Shaping a nanobody to fit a 2Fe-2S ferredoxin

The target, a 2Fe-2S ferredoxin-type domain-containing protein from Pseudomonadota: MPEVRVKGRDGTEQVLDAAEGTQLMETLRDSGLGVDGTCGGACSCGTCHVYVSAEWSARLPAKSEDEAMMLEALAEYVPLREGSRLSCQIRLEREVSGIVVEVAPAVE

The starting nanobody: EVQLVESGGGLVQAGGSLRLFCAASGFTVDDYLMAWLRQAPGKRREWVALILSNGKPLYADSVKDRFTISRDNAKNTVSLQMNSLKPEDTAIYFCARFHDARKDLWGQGTQVTVSS

In silico complex, binder last:
Amino acid sequence: MPEVRVKGRDGTEQVLDAAEGTQLMETLRDSGLGVDGTCGGACSCGTCHVYVSAEWSARLPAKSEDEAMMLEALAEYVPLREGSRLSCQIRLEREVSGIVVEVAPAVE
Amino acid sequence: EVQLVESGGGLVQAGGSLRLFCAASGFTVDDYLMAWLRQAPGKRREWVALILSNGKPLYADSVKDRFTISRDNAKNTVSLQMNSLKPEDTAIYFCARFHDARKDLWGQGTQVTVSS
């Protein structure tokens, strides 16, 4: 099972086990880290934003044009970093086991 | 059939106002992130305003305080009120639906032309 190393918004650190081939957003939502799934995984509520560590960010597929645009829109309301991604766009395959992420602030 | 149809574009003088409408069919607009995008001639398509599924609006810096995105769930429409229009707002405006941070439905667009 892929592992996810996550720092929550309150600074709490966890190691989560995920089902292979699922979205990172689903794992974060199910663990109670404040990632809201009201959009059914559609990432339409602004709570799916995470910061991926620099090491792991370099190993992920590039952001789509749509993901990049949505992150640009969020930048006016929440801090972006080099590793900013939308967690619905990260599929947890065996190759990314051990991925390190921090849950970003929610859009208020 | 699932579709979006934009309307309300036209020619307007600088400093004027227009209201764009986006009629959705085959799905409910409050279940998705809905957006207005625009494309000026020779330029890349850019985002203008988003409305999140929870109703929170987000605006591009260039239109903040001038444009207002809103949603009418009873009519299943999204609208864009555009005030204090400038010649640089001239573009084709598109309504779009986003699912999983990907644009998966958009209309044919409506032309807005702002004359100086």
């Amino acid at each position: 099972m892929p592992e996810v190393r996550v720092k929550g918004r309150d600074g709490t650190e966890q190691v989560l086990d995920a089902a292979e081939g699922t979205q990172l957003m689903e794992t974060l939502r199910d663990s109670g880290l404040g990632v809201d799934g009201t959009c059914g995984g559609a990432c339409s509520c602004g709570t799916c934003h995470v910061y991926v560590s620099a090491e792991w960010s370099a190993r992920l597929p590039a952001k789509s044009e749509d993901e990049a645009m949505m992150l640009e829109a969020l930048a006016e309301y929440v801090p972006l970093r080099e590793g900013s991604r939308l967690s619905c766009q990260i599929r947890l395959e065996r190759e990314v086991s051990g991925i390190v992420v921090e849950v970003a602030p929610a859009v208020e | 059939e699932v579709q979006l149809v934009e309307s309300g574009g036209g020619l307007v003088q600088a400093g004027g106002s227009l209201r764009l409408f986006c009629a959705a069919s085959g799905f409910t607009v409050d279940d998705y992130l809905m957006a207005w995008l625009r494309q000026a001639p020779g330029k890349r398509r850019e985002w203008v305003a988003l409305i999140l599924s929870n109703g929170k609006p987000l605006y591009a810096d260039s239109v903040k305080d001038r444009f207002t995105i809103s949603r009418d769930n009873a009519k299943n429409t999204v609208s864009l009120q555009m005030n204090s229009l400038k010649p640089e707002d001239t573009a084709i405006y598109f309504c779009a639906r986003f699912h999983d941070a990907r644009k998966d439905l958009w209309g044919q667009g409506t032309q807005v032309t702002v004359s100086s």

The site combines target loops (Q23, A42 to C45, S64, V107 and E108), a helical stretch from E65 to Y77, and L86, C88 and Q89. Numbering is sequential along each chain, with no antibody scheme applied. Every structure here, and every gain, loss or tie, is estimated by computation rather than measured. Each trial alters the best design so far and is compared with it. Changed positions always belong to the binder.

Q: Trial 1 changes L to T at position 50 in CDR2 and K to R at position 103 in CDR3. What happens?

A: The pair is predicted to be very harmful and is dropped. Beforehand, L50 rests on target A73, while K103 forms a salt bridge and a backbone hydrogen bond with target D66. The variant has no reliable pose, so neither the more polar threonine nor the bulkier arginine can be singled out.

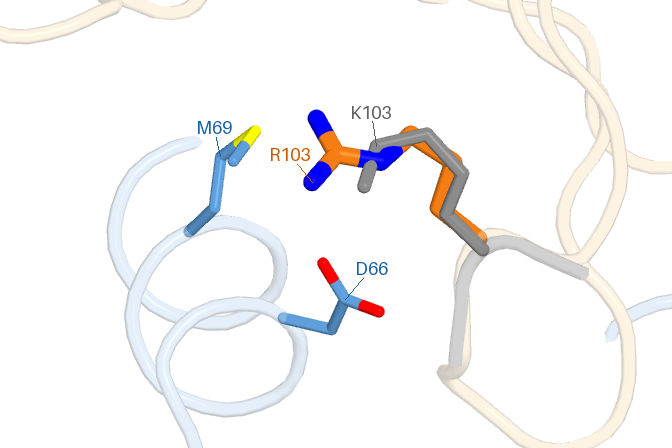
K to R at position 103 near target D66 and M69, with the old side chain gray, the new one orange and the target blue. These views use one predicted model apiece and draw its polar contacts as dashes; the description keeps to bonds found in a majority of the models.

Q: Trial 2 changes F to I at position 98 in CDR3. How does it fare?

A: It comes out far behind in the prediction. F98 lies against target D66, M69 and M70, and with isoleucine no dependable complex emerges. The starting interface may rely on the ring's broad contact, so F98 stays.

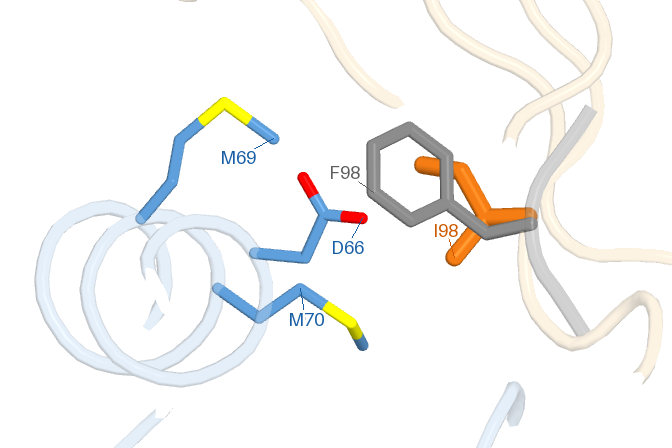
F to I at position 98, overlaid on the earlier pose near target D66, M69 and M70.

Q: Trial 3 changes L to F at position 33 in CDR1 and D to Y at position 100 in CDR3. What follows?

A: The pair is computed to be strongly unfavorable and is discarded. L33 touches target S44, and D100 hydrogen bonds with target Q23, A42 and Q89. Added rings could crowd this region, but the variant's pose is too uncertain to tell.

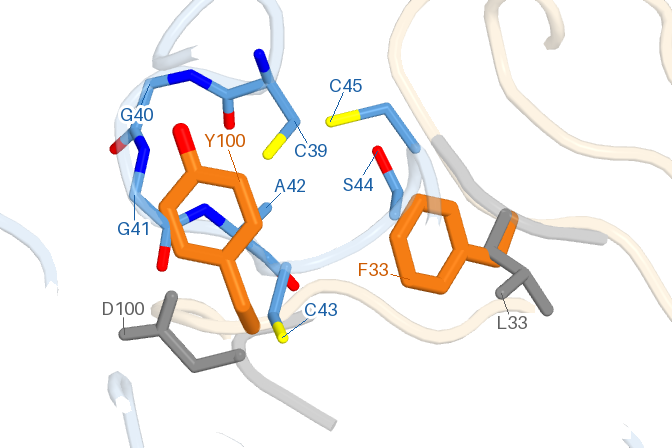
D to Y at position 100 and L to F at position 33, overlaid on the earlier pose beside target C39 to C45.

Q: Trial 4 changes D to Y at position 31 in CDR1 and S to D at position 53 in CDR2. What is the effect?

A: The pair is predicted to be helpful, and both changes are kept. Where D31 had no stable contact, Y31 meets target C39 and G40 and bonds to T38 through its backbone. D53 replaces a backbone-to-backbone bond to target S44 with a side-chain bond. Binder D100 gains a bond to the target's C43 backbone, though L33, L50 and L52 lose some packing. Either change could account for the gain.

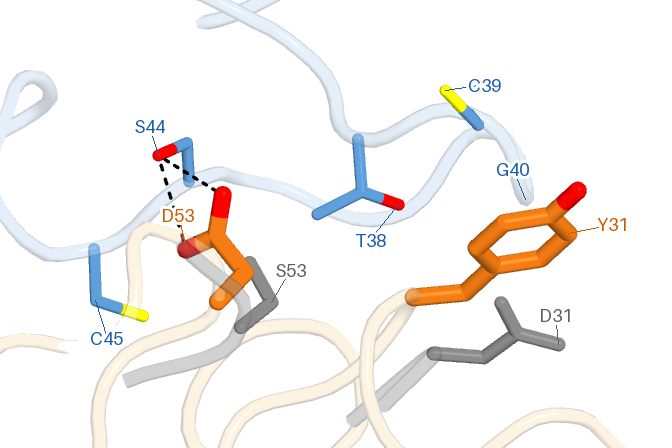
S to D at position 53 and D to Y at position 31, with target T38, C39, G40, S44 and C45.

Q: Trial 5 changes L to N at position 52 and D to Q at position 53. What happens?

A: The pair is predicted to be severely deleterious and is dropped. L52 only grazes target G46 and V107, while D53 bonds to target S44. Losing leucine's nonpolar surface or aspartate's short reach might matter, but the variant yields no trustworthy pose to inspect.

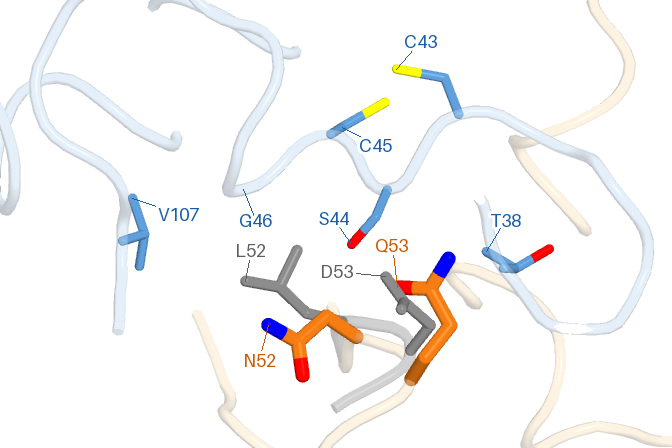
D to Q at position 53 and L to N at position 52, overlaid on the earlier pose near target S44, G46 and V107.

Q: Trial 6 changes D to Q at position 100. How does it fare?

A: It comes out behind in the prediction, so D100 stays. Glutamine keeps the backbone bond to target Q89 but gives up the bonds to Q23 and the C43 backbone, along with packing on C88. Binder R102 also loses its bond to Q89. The longer side chain probably fits this polar niche poorly.

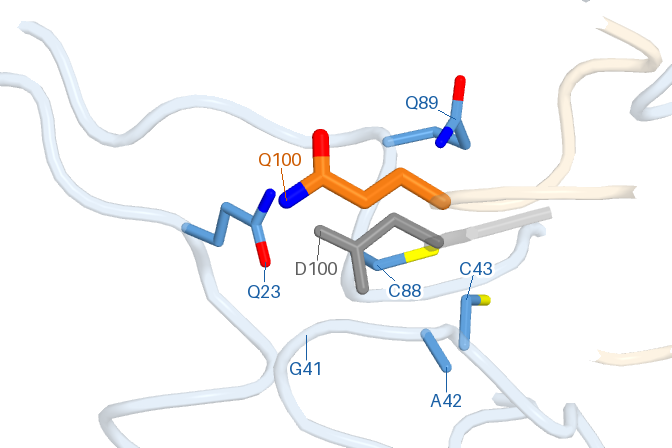
D to Q at position 100, with target Q23, C43, C88 and Q89.

Q: Trial 7 changes L to I at position 50, L to A at position 58 in CDR2, and K to I at position 103. What follows?

A: The set is computed to be favorable and is carried forward. I50 settles on target A73, which L50 by now only brushed. A58 keeps contact with A73 and trades Y77 for E76. I103 gives up the salt bridge to target D66 but packs there and retains the backbone bond.

Binder W47, P57 and Y59 gain hydrogen bonds to target E72, Y77 and E76, respectively. Binder D61 no longer sits near the like charge of E76, though R102 loses its bond to Q89. The helix appears better seated, but no single change can be credited.

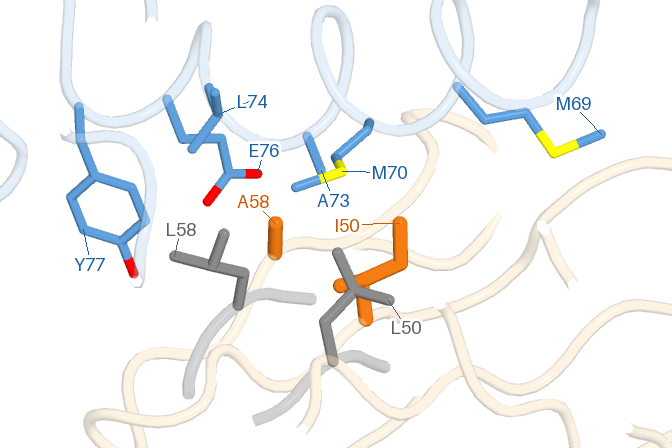
L to A at position 58 and L to I at position 50, with target A73, E76 and Y77.

Q: Trial 8 changes L to I at position 33. What is the effect?

A: It is predicted to be beneficial and is kept. L33 now contacts target M70; isoleucine holds that contact and also reaches C45. Binder R102 regains its bond to target Q89. Branching nearer the backbone seems to suit the nonpolar space between loop and helix.

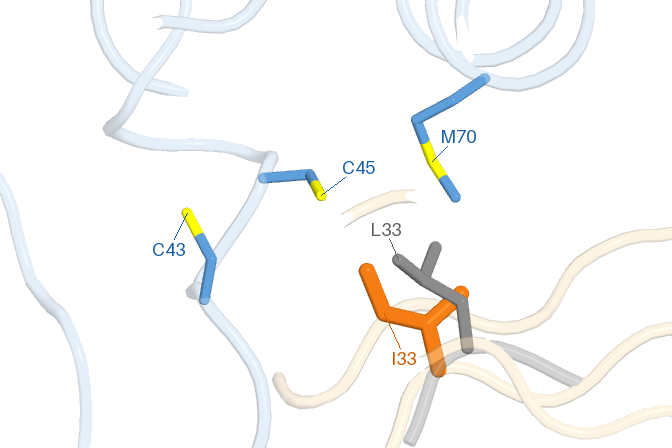
L to I at position 33, with target C43, C45 and M70.

Q: Trial 9 changes N to Y at position 54 in CDR2 and A to R at position 58. What happens?

A: The pair comes out far behind in the prediction and is discarded. Y54 touches target V107 but lacks N54's bond to its backbone. R58 spreads along the target helix and forms a salt bridge with E76. Meanwhile, the bonds from binder D53 to target S44 and binder Y59 to target E76 disappear. The added bulk may displace CDR2, costing more than the salt bridge returns.

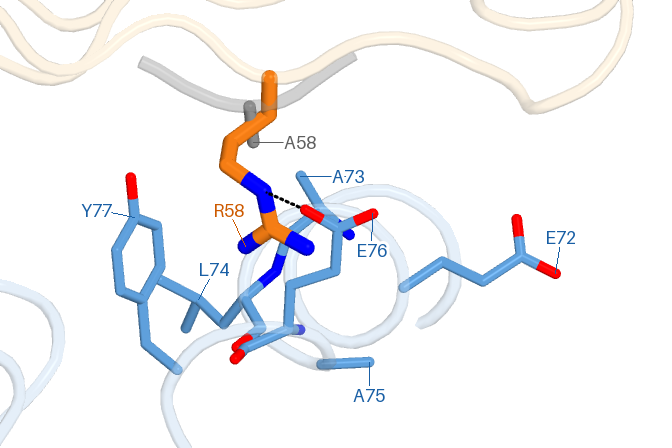
A to R at position 58, with target A73, L74, E76 and Y77.

Q: Trial 10 changes Y to F at position 31. How does it fare?

A: It is computed to be unfavorable, so Y31 stays. Tyrosine has no lasting target contact at this stage, whereas phenylalanine, which lacks only the hydroxyl, touches target A42. The contacts do not explain the loss.

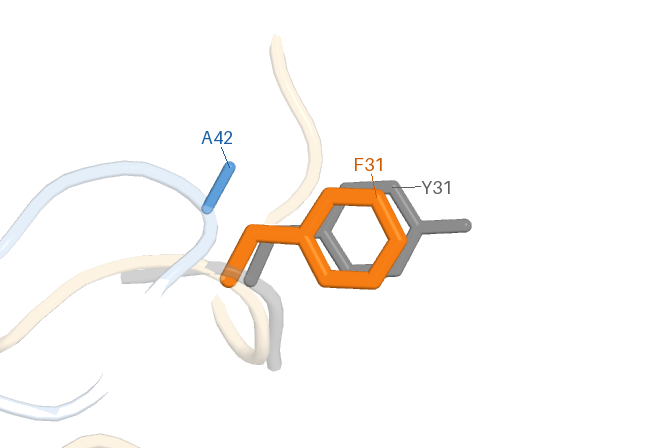
Y to F at position 31, with target A42.

Q: Trial 11 changes D to S at position 30 in CDR1. What follows?

A: It is predicted to be harmless but is not adopted. Neither residue has a stable target contact, which probably makes this charge dispensable.

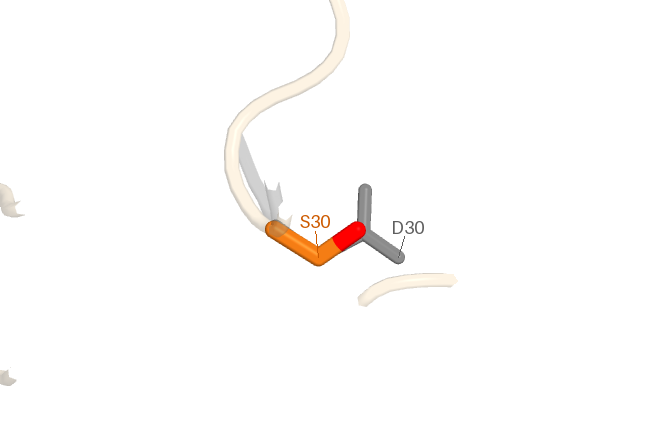
D to S at position 30, with no target residue close enough to draw.

Q: Trial 12 changes L to P at position 52 and D to S at position 100. What is the effect?

A: The pair is predicted to be very harmful and is dropped. L52 now lies against target L74 and V107, and proline reaches neither. S100 keeps only the backbone bond to target Q89. Binder I33, K56 and H99 find new contacts, but Y59 loses its bond to target E76. Proline may distort CDR2, though this trial cannot separate the changes.

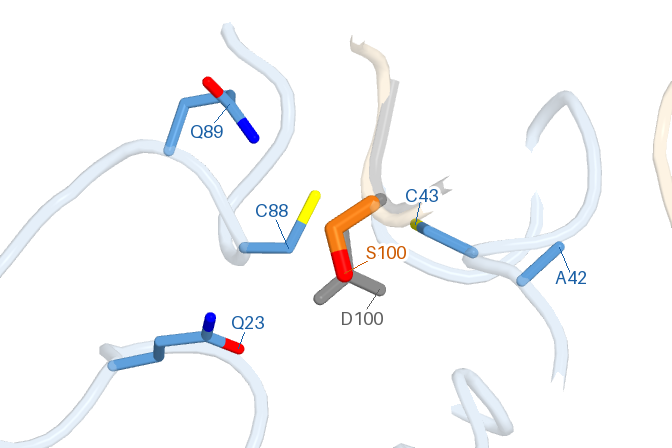
D to S at position 100, with target Q23, C43 and Q89.

Q: Trial 13 changes Y to F at position 31, D to G at position 53 and A to T at position 58. What happens?

A: The set is computed to be strongly unfavorable and is discarded. F31 skims target C39 and A42, and G53 has no side chain to bond with target S44. T58 gains bonds to target A73 and E76, but binder Y59 loses its bond to E76 and D100 its bond to C43. A looser grip on the target loop is one plausible cause.

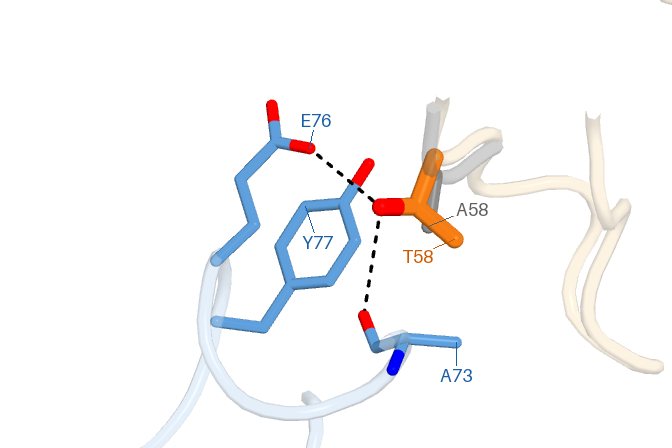
A to T at position 58, with target A73, E76 and Y77.

Q: Trial 14 changes F to I at position 98 and R to L at position 102 in CDR3. How does it fare?

A: The pair is predicted to be neutral and is not kept. I98 covers target M69 as well as the M70 that F98 touches, while binder L37 leaves M69. L102 exchanges the bond to target Q89 for packing on D66 and Q89. The contrast with trial 2 suggests that either the intervening changes or L102 make the ring less necessary.

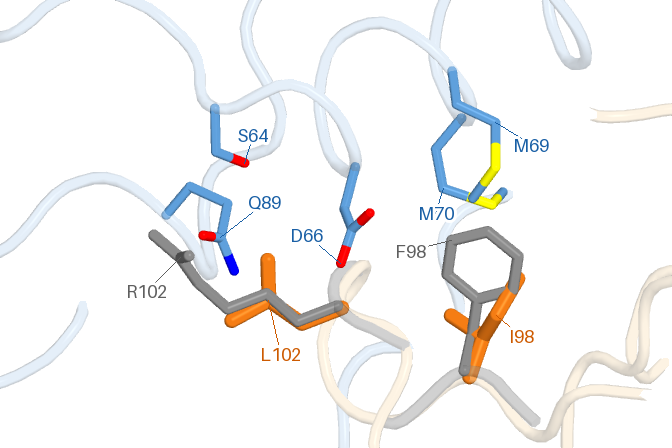
R to L at position 102 and F to I at position 98, with target D66, M69, M70 and Q89.

Q: Trial 15 changes L to K at position 52 and N to Y at position 54. What follows?

A: The pair comes out far behind in the prediction and is dropped. K52 abandons target L74 and V107 and only brushes Y77. Y54 shifts from target V107 to S44 and G46. Binder I33 and I50 lose packing, and D53 loses its bond to S44. A charge probably suits this nonpolar patch poorly, although tyrosine could also be responsible.

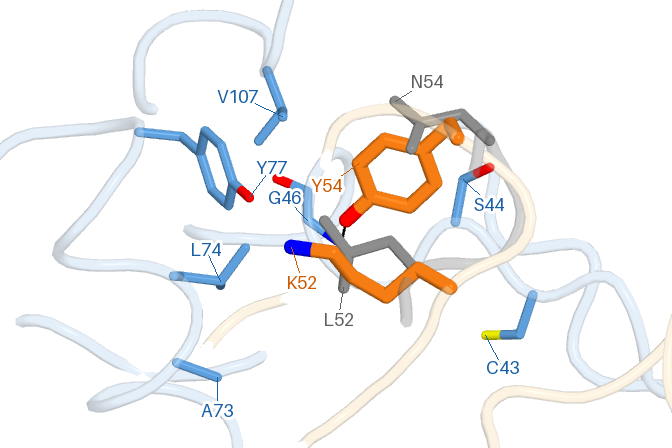
N to Y at position 54 and L to K at position 52, with target S44, G46, L74, Y77 and V107.

Q: Trial 16 changes D to S at position 100. What is the effect?

A: It is predicted to be neutral, and D100 is retained. Serine loses the bond to target Q23 but preserves those to C43 and Q89 and touches C88. A short polar side chain appears sufficient, which points to proline, alone or in combination, as the trouble in trial 12.

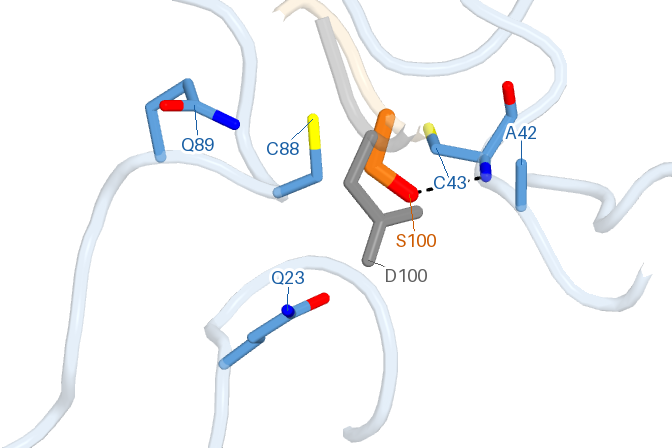
D to S at position 100, with target Q23, C43, C88 and Q89.

Q: Trial 17 changes P to E at position 57 in CDR2. What happens?

A: It is predicted to be harmless and is not adopted. Both residues bond to target Y77 through their backbone, so the side chain likely matters little.

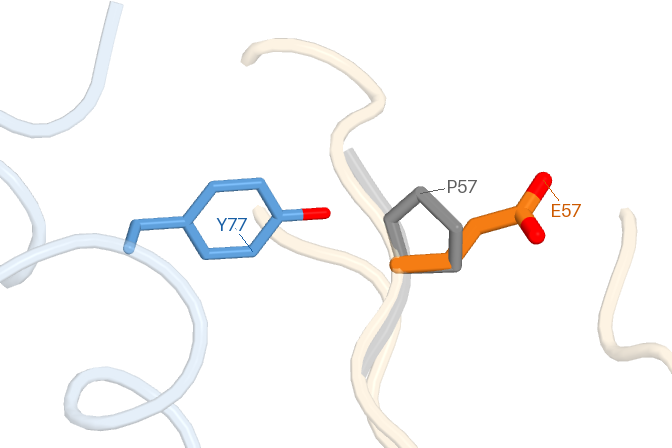
P to E at position 57, with target Y77.

Q: Trial 18 changes D to S at position 53. How does it fare?

A: The change is predicted to be deleterious, so D53 stays. Aspartate rests on target S44 and bonds to it, while serine scarcely reaches it. This supports a contribution from D53 to the gain in trial 4.

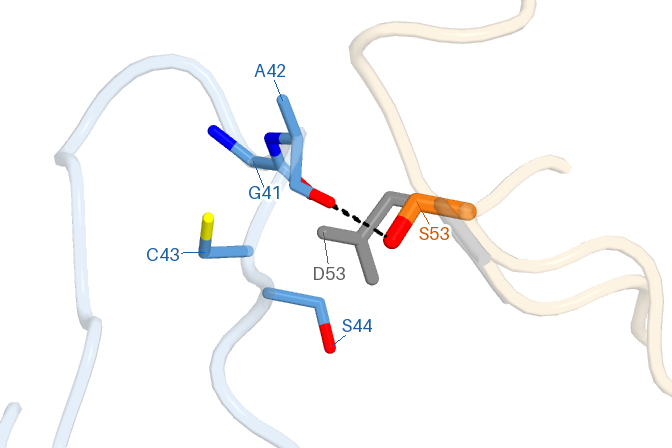
D to S at position 53, with target G41 to S44.

The best design overall comes from trial 8 and carries Y31, I33, I50, D53, A58 and I103. It comes out far ahead of the start in the prediction, with a confidently modelled interface.

Its sequence: EVQLVESGGGLVQAGGSLRLFCAASGFTVDYYIMAWLRQAPGKRREWVAIILDNGKPAYADSVKDRFTISRDNAKNTVSLQMNSLKPEDTAIYFCARFHDARIDLWGQGTQVTVSS

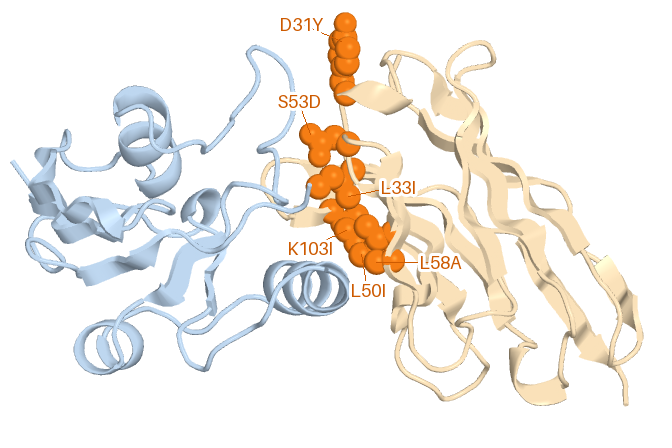
The final complex, with the target pale blue, the binder pale orange and the side chains that differ from the start as orange spheres.

For this target, the predictions favor nonpolar packing along the helix and short polar side chains at the loops. Binder I33 spans target C45 and M70, L37 and W47 cover M69, I50 meets A73, L52 meets L74 and V107, and F98 rests on M70. Among the polar contacts, binder D53 holds target S44, N54 holds the V107 backbone, and aspartate or serine at position 100 reaches the C43 backbone. Alanine at position 58 accompanies backbone bonds from its neighbors to target E76 and Y77. Position 103 needs no salt bridge in this setting, and positions 30 and 57 tolerate the substitutions tried.

The predictions disfavor glutamine at position 100, serine at 53 and, for unclear reasons, phenylalanine at 31. Isoleucine at 98 is tolerated only in the later design, alongside L102. Asparagine, proline or lysine at 52, tyrosine at 54, and arginine or threonine at 58 also warrant caution, though each is tested only with other changes. New contacts are a poor guide when they cost the bonds to target S44 and E76.